Researcher: The target is large ribosomal subunit protein uL22.

Target sequence: MEAKAIAKYVRMSPMKVKIVLDLIRGKNVNEAFAILQYTPKDAAVVINKVLKSAVANAENNFNLDGNRLYVSEAYAGQGPTLKRFQPHAQGRAFSIKKRSSHITVIVKERD

Starting minibinder: GPPGFPVDLSDPEAIFDYIFEGPPLDPDDPEVIELVRDAVYGFLLEMIDPDDFDEAKAESIVQKVLEFIRENQ

Computed backbone of the complex, before any changes:
Amino acid sequence: MEAKAIAKYVRMSPMKVKIVLDLIRGKNVNEAFAILQYTPKDAAVVINKVLKSAVANAENNFNLDGNRLYVSEAYAGQGPTLKRFQPHAQGRAFSIKKRSSHITVIVKERD
Amino acid sequence: GPPGFPVDLSDPEAIFDYIFEGPPLDPDDPEVIELVRDAVYGFLLEMIDPDDFDEAKAESIVQKVLEFIRENQ
């Protein structure tokens, strides 16, 4: 039995997210949380939230044992490149294009 | 006819479920608030011509989604 969490439209490029996801893929969830805590990247903060959601899903909705969970899948899909309108403080308008990611984390019990 | 929006924009639960999977995040965590804002904006901008995008309406939707999350903690 597996449990999934997804966060779509995260405003980070898939490459930046994938680097951090690669660190936790295959790890026990307690080890994955520790890795994320000590990874000084903005993506680690977001991935921590997604992993927490996946673990909560596993424990609350599937009655899995959190101490036996590992990250079975962790991947980033490419989201749209989003424009941002900035306030006109000095009569200028411009858009800032940002890549986005759809982040998926799946946890399973070890056997 | 062609399909419209994948969810009802007046229904914050439907929007939340379209963007996220798993239990709700902490709606008082500033980082979660930014994730929700980014996701709602991204969802809307994928469907709406940027020239027609209404940021005030989008922010209203963000606040409704955050309130939905708060009420379902």

Modeller: The structures and binding effects described here, however plausible, are computed rather than measured.

Researcher: What does changing the binder's aspartate 29 to threonine do?

Modeller: It is predicted to impair binding severely. Asp29, in a loop, forms a salt bridge with target Lys49. Neutral threonine cannot supply that charge, which may explain why the variant has no reliable placement on the target.

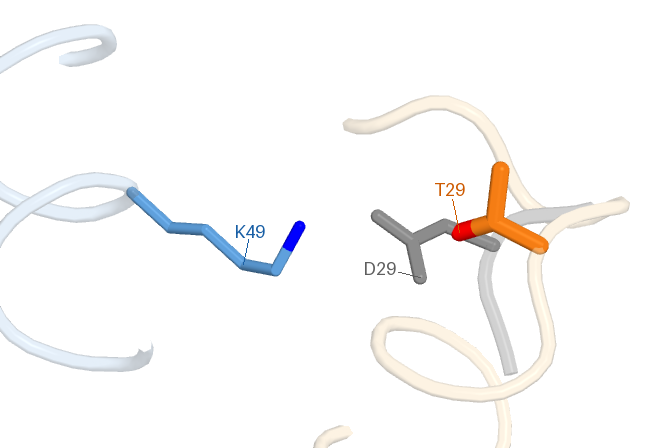
Aspartate 29 to threonine beside target Lys49, with the old side chain gray, the new one orange and the target blue. Throughout, dashed lines are the polar contacts of just the one model drawn; some don't hold up in repeat predictions, and the text doesn't count them.

Researcher: And glutamate 31 to aspartate with phenylalanine 68 to tyrosine?

Modeller: A predicted gain, so both enter the parent sequence. In helix 2, the shorter Asp31 keeps contact with target Val45 but gives up a salt bridge to Lys49. Position 68, in helix 3, makes no lasting target contact either way. These contacts don't explain the gain, and neither replacement can be credited alone.

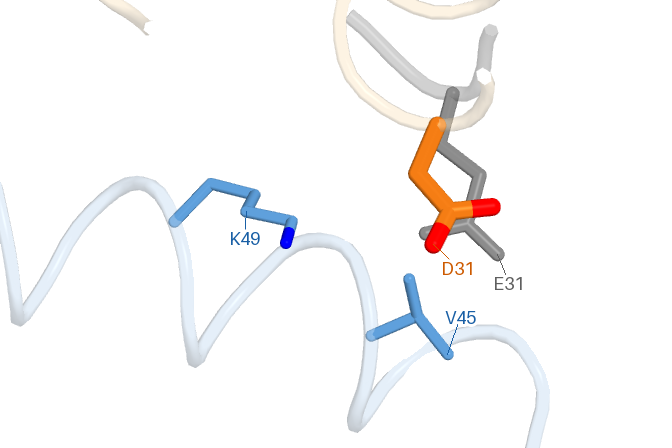
Glutamate 31 to aspartate, with target Val45 and Lys49.

Researcher: What about glycine 1 to proline?

Modeller: The predicted effect is negative. Neither residue steadily engages the target from this end of the binder, so the interface offers no explanation.

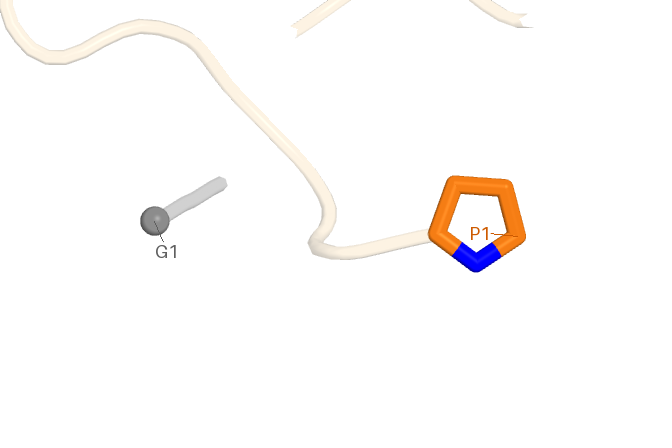
Glycine 1 to proline, with the old binder overlaid on the new pose and no target residue near enough to draw.

Researcher: Phenylalanine 20 to tryptophan, in the loop after helix 1?

Modeller: That is predicted to weaken binding greatly. Phe20 rests against target Ala7, while tryptophan also reaches Ile6, Val50 and Ser53. Binder Leu35 gains contact with target Lys49, and binder Asp38 a salt bridge to target Arg11. Despite the added contacts, the larger ring may fit awkwardly.

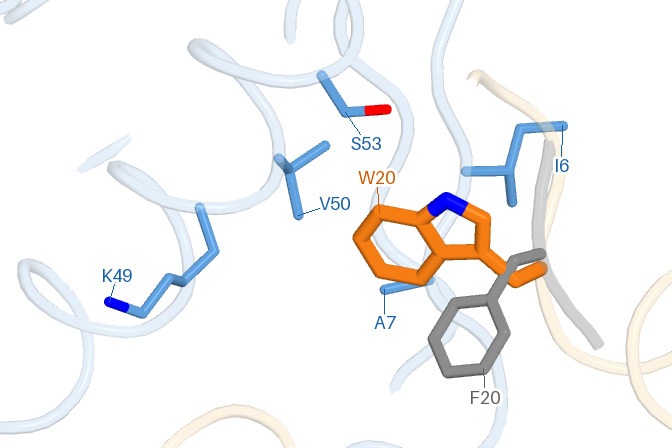
Phenylalanine 20 to tryptophan among target Ile6, Ala7, Lys49, Val50 and Ser53.

Researcher: Isoleucine 19 to tryptophan together with aspartate 29 to tyrosine?

Modeller: A large predicted loss. Ile19, in helix 1, shares a backbone hydrogen bond with target Lys8 and lies against Tyr9, while binder Asp29 pairs with target Lys49. The variant's placement is uncertain. Added bulk, lost charge or both could be responsible.

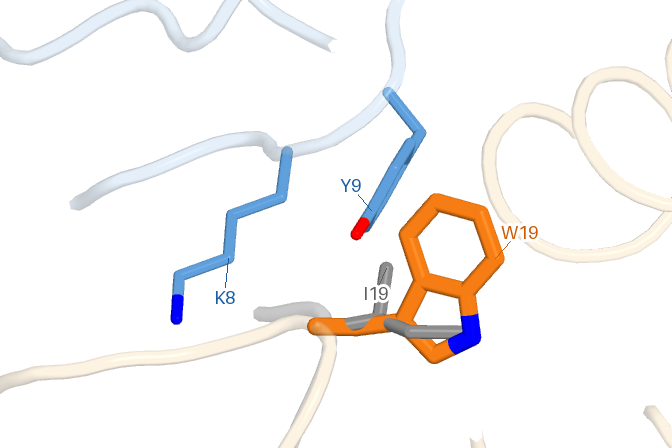
Isoleucine 19 to tryptophan, with target Lys8 and Tyr9.

Researcher: How does alanine 39 to isoleucine fare?

Modeller: It is predicted to be highly damaging. Ala39, in helix 2, just brushes target Lys8 and Tyr9. With isoleucine no dependable arrangement emerges, suggesting too little room for a branched side chain.

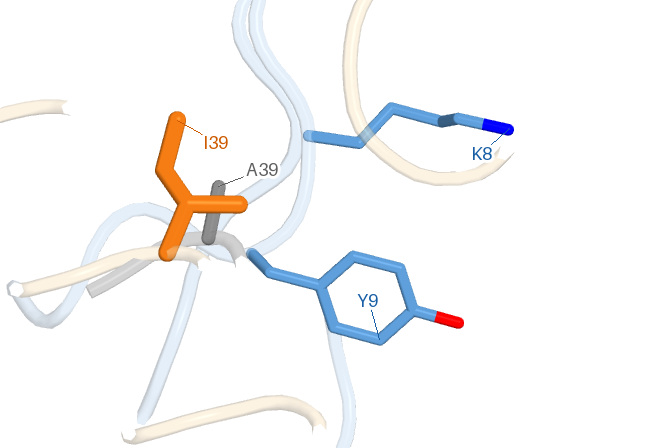
Alanine 39 to isoleucine, with target Lys8 and Tyr9.

Researcher: Glutamate 21 to phenylalanine?

Modeller: The predicted effect is strongly negative. Loop residue Glu21 lies against target Ile6, and their backbones hydrogen-bond. Phenylalanine leaves the complex poorly defined, so the side chain seems to matter even where the hydrogen bond uses the backbone.

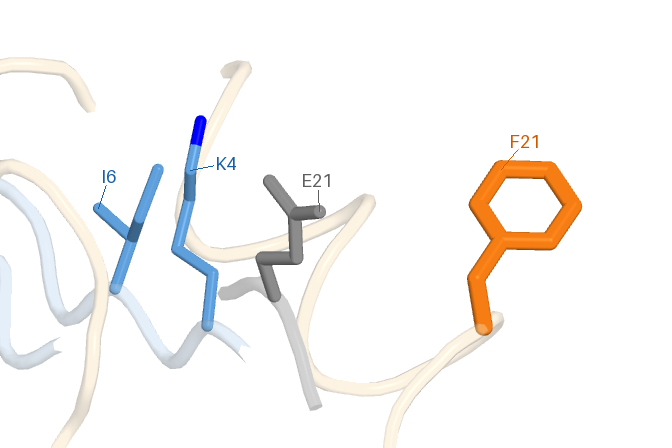
Glutamate 21 to phenylalanine, overlaid on the parent's pose near target Lys4 and Ile6.

Researcher: What about aspartate 29 to methionine?

Modeller: This is predicted to weaken binding sharply. Methionine is flexible but uncharged, and the binder has no clear placement. As with threonine, losing the salt bridge to target Lys49 is a likely cause.

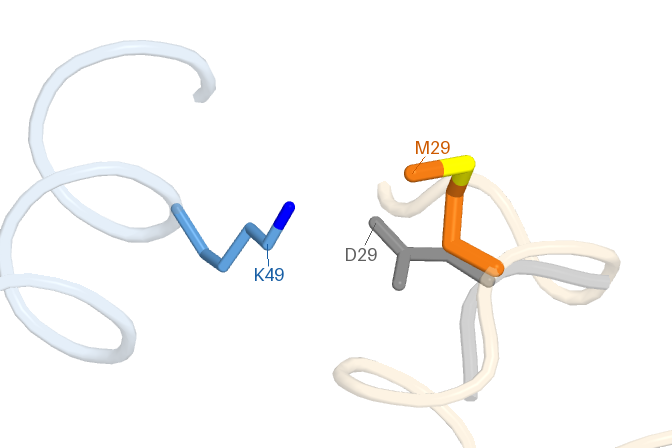
Aspartate 29 to methionine, overlaid on the parent's pose near target Lys49.

Researcher: Leucine 25 to phenylalanine?

Modeller: It is predicted to strengthen binding and joins the parent sequence. From its loop, Leu25 only grazes target Lys49 and Ser53, whereas phenylalanine settles against both. The broad ring probably covers this helix face better, including the lysine's hydrocarbon stem.

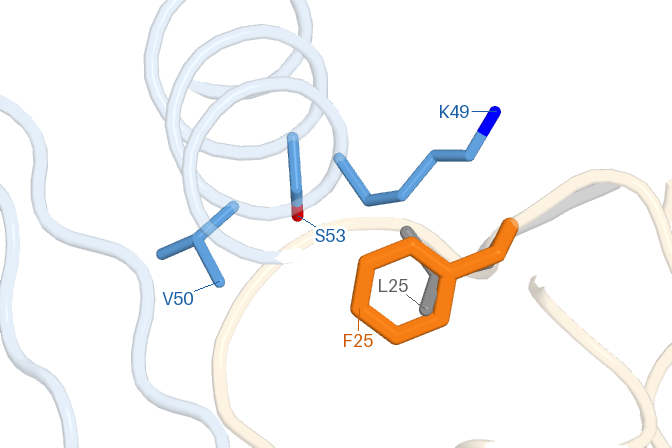
Leucine 25 to phenylalanine, with target Lys49, Val50 and Ser53.

Researcher: And tyrosine 18 to tryptophan, in helix 1?

Modeller: The predicted loss is large. Both residues make a backbone hydrogen bond to target Lys8, so the contacts leave this result unexplained.

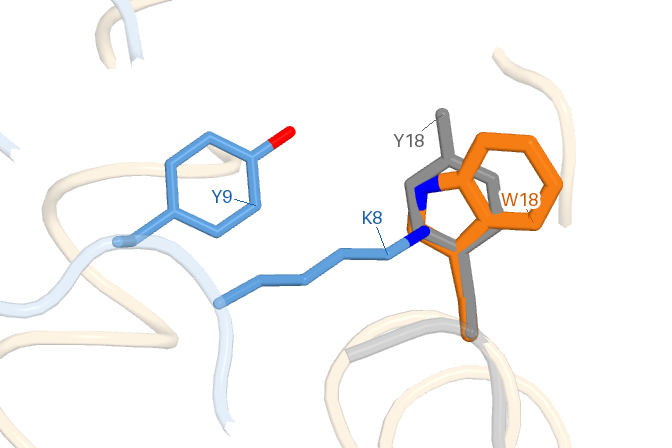
Tyrosine 18 to tryptophan, with target Lys8 and Tyr9.

Researcher: Phenylalanine 25 to leucine, plus glutamate 46 to aspartate?

Modeller: Together they are predicted to impair binding. Leu25 loses target Lys49 and only skims Ser53, and binder Ile19 loses contact with target Tyr9. In helix 2, Asp46 preserves glutamate's hydrogen bond to target Tyr9 and its contact with Tyr9 and Pro80. Removing the ring is a plausible cause, though the shorter acid may contribute.

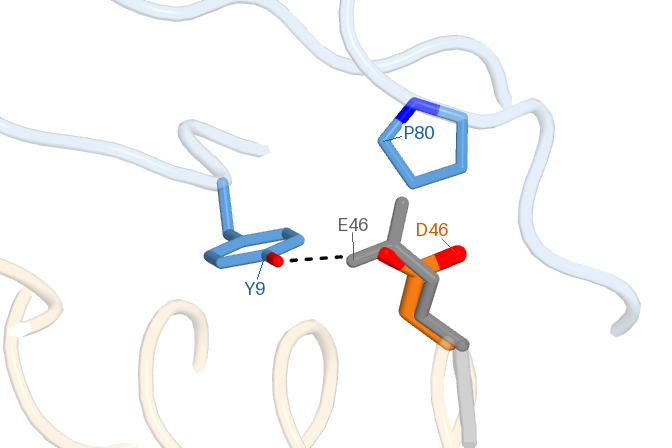
Glutamate 46 to aspartate, with target Tyr9 and Pro80.

Researcher: What does glycine 42 to isoleucine do?

Modeller: It is predicted to be advantageous, and the parent sequence takes it on. Gly42, in helix 2, hardly reaches target Tyr9, Pro80 and Leu82. Isoleucine nestles against these, along with Arg11 and Ser100, apparently filling a largely hydrophobic vacancy. Binder Tyr18 and Ala39 also come to rest against target Tyr9, while binder Glu46 loses its packing there.

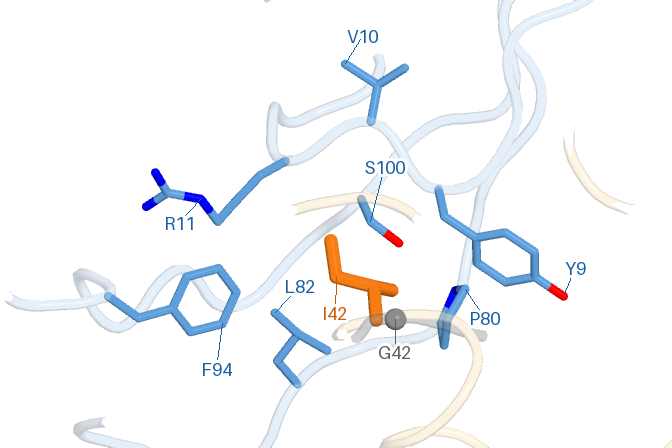
Glycine 42 to isoleucine among target residues including Tyr9, Arg11, Pro80, Leu82 and Ser100.

Researcher: Glutamate 21 to asparagine?

Modeller: This is predicted to be very damaging. Glu21 sits along target Ile6, but the asparagine variant cannot be placed reliably. Phenylalanine is also neutral, so negative charge may matter here.

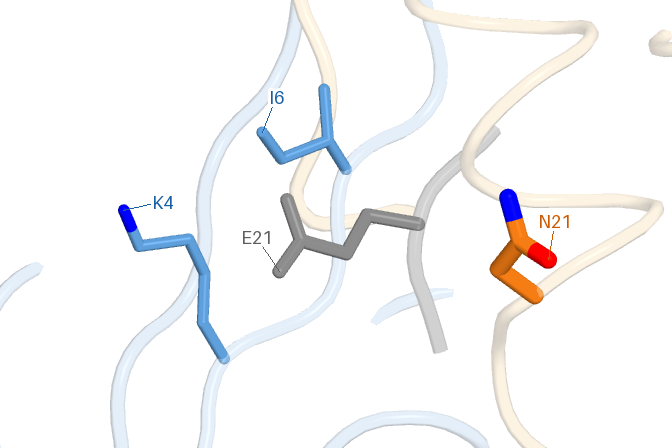
Glutamate 21 to asparagine, overlaid on the parent's pose near target Lys4 and Ile6.

Researcher: Glutamate 21 to aspartate with leucine 35 to isoleucine?

Modeller: A predicted loss. Asp21 retains the backbone hydrogen bond and packing with target Ile6. In helix 2, Leu35 spans target Val10 and Val46, but isoleucine, branching nearer the backbone, meets only Val46. Either replacement could contribute.

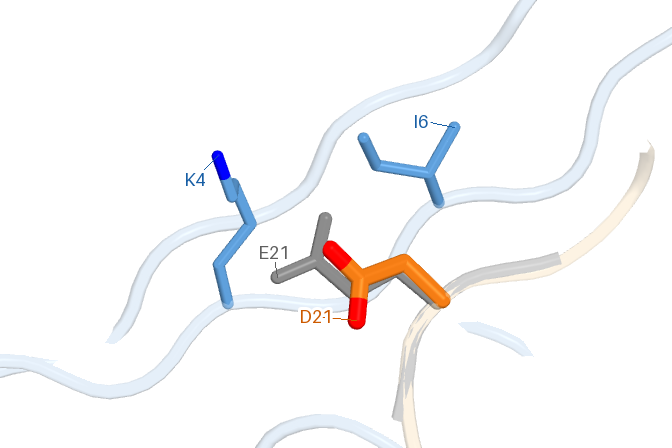
Glutamate 21 to aspartate, with target Lys4 and Ile6.

Researcher: How about glycine 22 to histidine?

Modeller: It is predicted to impair binding greatly. Gly22 passes lightly over target Lys4, Ser53 and Asn57, and histidine leaves the docking uncertain. The loop may need glycine's small size or backbone freedom.

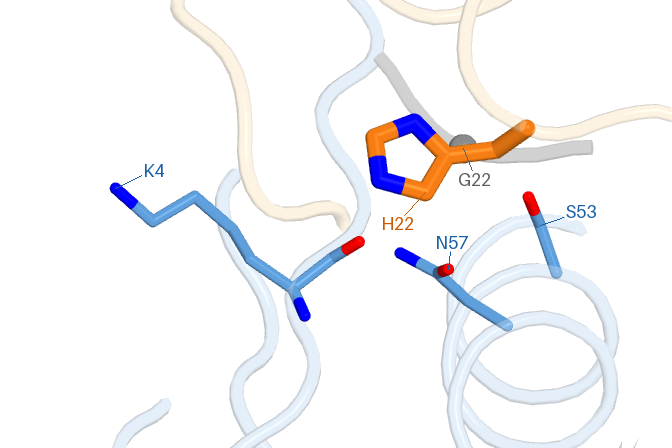
Glycine 22 to histidine, overlaid on the parent's pose near target Lys4, Ser53 and Asn57.

Researcher: Aspartate 29 to tyrosine with tyrosine 41 to phenylalanine?

Modeller: The predicted effect is strongly negative. Tyr29 trades the salt bridge with target Lys49 for a glancing contact, and position 41, in helix 2, loses its faint touch on target Phe94. Binder Pro23 gains packing against target Ser53, but binder Tyr18 and Ile42 lose target Tyr9 and Ser100, respectively. Lost charge fits the other replacements of Asp29, although Phe41 may share the blame.

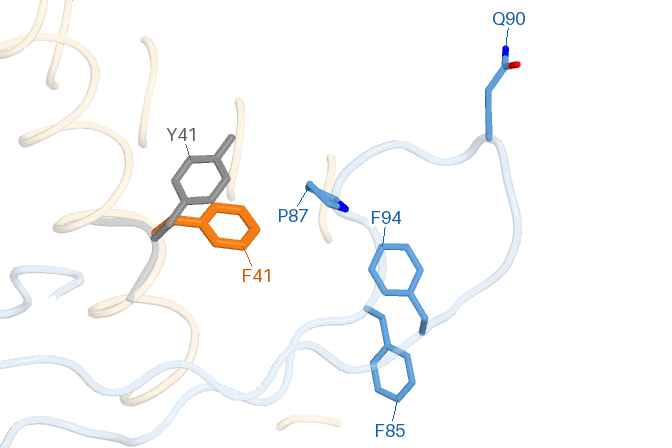
Tyrosine 41 to phenylalanine, with target Phe85, Pro87, Gln90 and Phe94.

Researcher: Arginine 37 to lysine and phenylalanine 43 to tyrosine, both in helix 2?

Modeller: They bring a large predicted loss. Arg37 sits near the similarly charged target Arg92, whereas lysine has no persistent contact. Either ring at position 43 leans on target Tyr9. The added hydroxyl might be poorly accommodated, but the contacts don't show a cause.

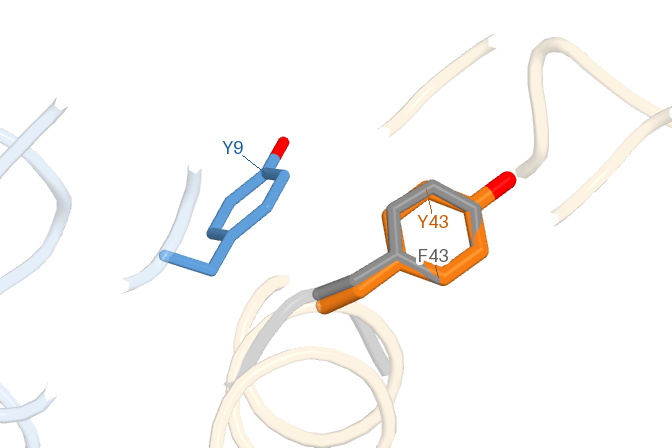
Phenylalanine 43 to tyrosine beside target Tyr9.

Researcher: Glutamate 34 to glutamine with isoleucine 42 to alanine?

Modeller: The pair is predicted to weaken binding severely. In helix 2, position 34 loses a marginal contact with target Arg11. Ala42 still meets target Tyr9 and Leu82 but no longer Arg11, Pro80 or Ser100. That suggests the vacancy reopens, though the two effects aren't separated.

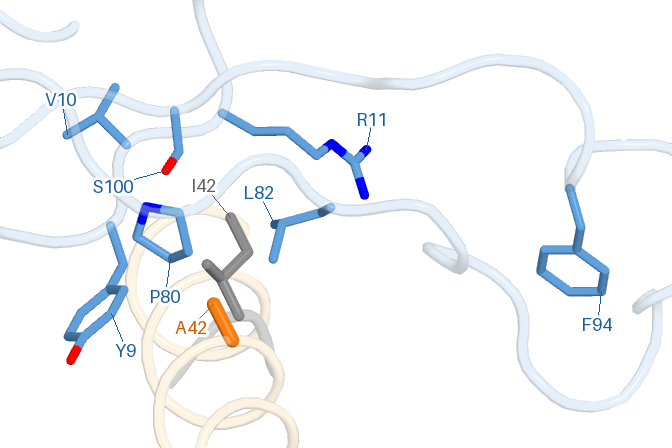
Isoleucine 42 to alanine among target residues including Tyr9, Arg11, Pro80, Leu82 and Ser100.

Researcher: And glutamate 21 to aspartate alone?

Modeller: It is predicted to impair binding. Asp21 keeps the interactions with target Ile6 and even adds a salt bridge to Lys4, so the contacts don't account for the loss. It costs less than phenylalanine or asparagine, hinting that both charge and length matter.

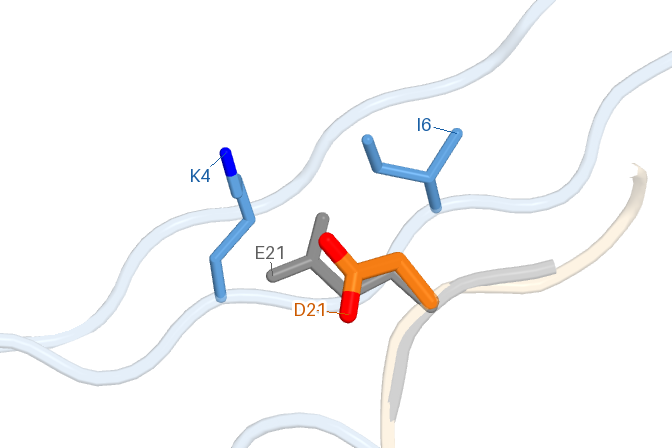
Glutamate 21 to aspartate beside target Lys4 and Ile6.

Researcher: Which design is best overall?

Modeller: The one combining glutamate 31 to aspartate, phenylalanine 68 to tyrosine, leucine 25 to phenylalanine and glycine 42 to isoleucine. It shows a large predicted gain over the start, with a confidently modelled interface.

Final sequence: GPPGFPVDLSDPEAIFDYIFEGPPFDPDDPDVIELVRDAVYIFLLEMIDPDDFDEAKAESIVQKVLEYIRENQ

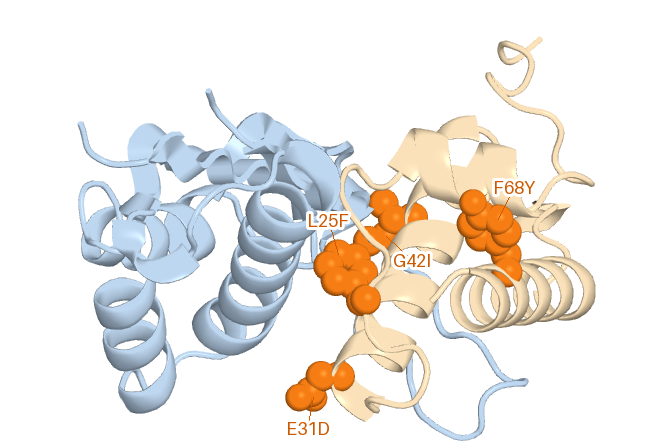
The final complex, with the target pale blue, the binder pale orange and side chains that differ from the start as orange spheres.

Researcher: What does this target want from a binder?

Modeller: The predictions favor backbone hydrogen bonds from binder Tyr18, Ile19 and Glu21 to the target strand bearing Ile6 and Lys8. Against the target's helix, they favor an aromatic ring at binder position 25 over Lys49 and Ser53, and aspartate at 29 to pair with that lysine. Binder helix 2 does best with hydrophobic isoleucine at 42, between target Tyr9, Pro80 and Leu82. Around it, binder Leu35 covers target Val10 and Val46, binder Asp38 pairs with target Arg11, and binder Phe43 and Glu46 engage target Tyr9.

In the binder, the predictions argue against neutralizing Glu21 or Asp29, shortening Glu21, adding bulk at Gly22 or Ala39, and placing tryptophan at 18 or 20. Larger side chains appear to help where there is room to fill, but extra contacts alone do not ensure a predicted gain.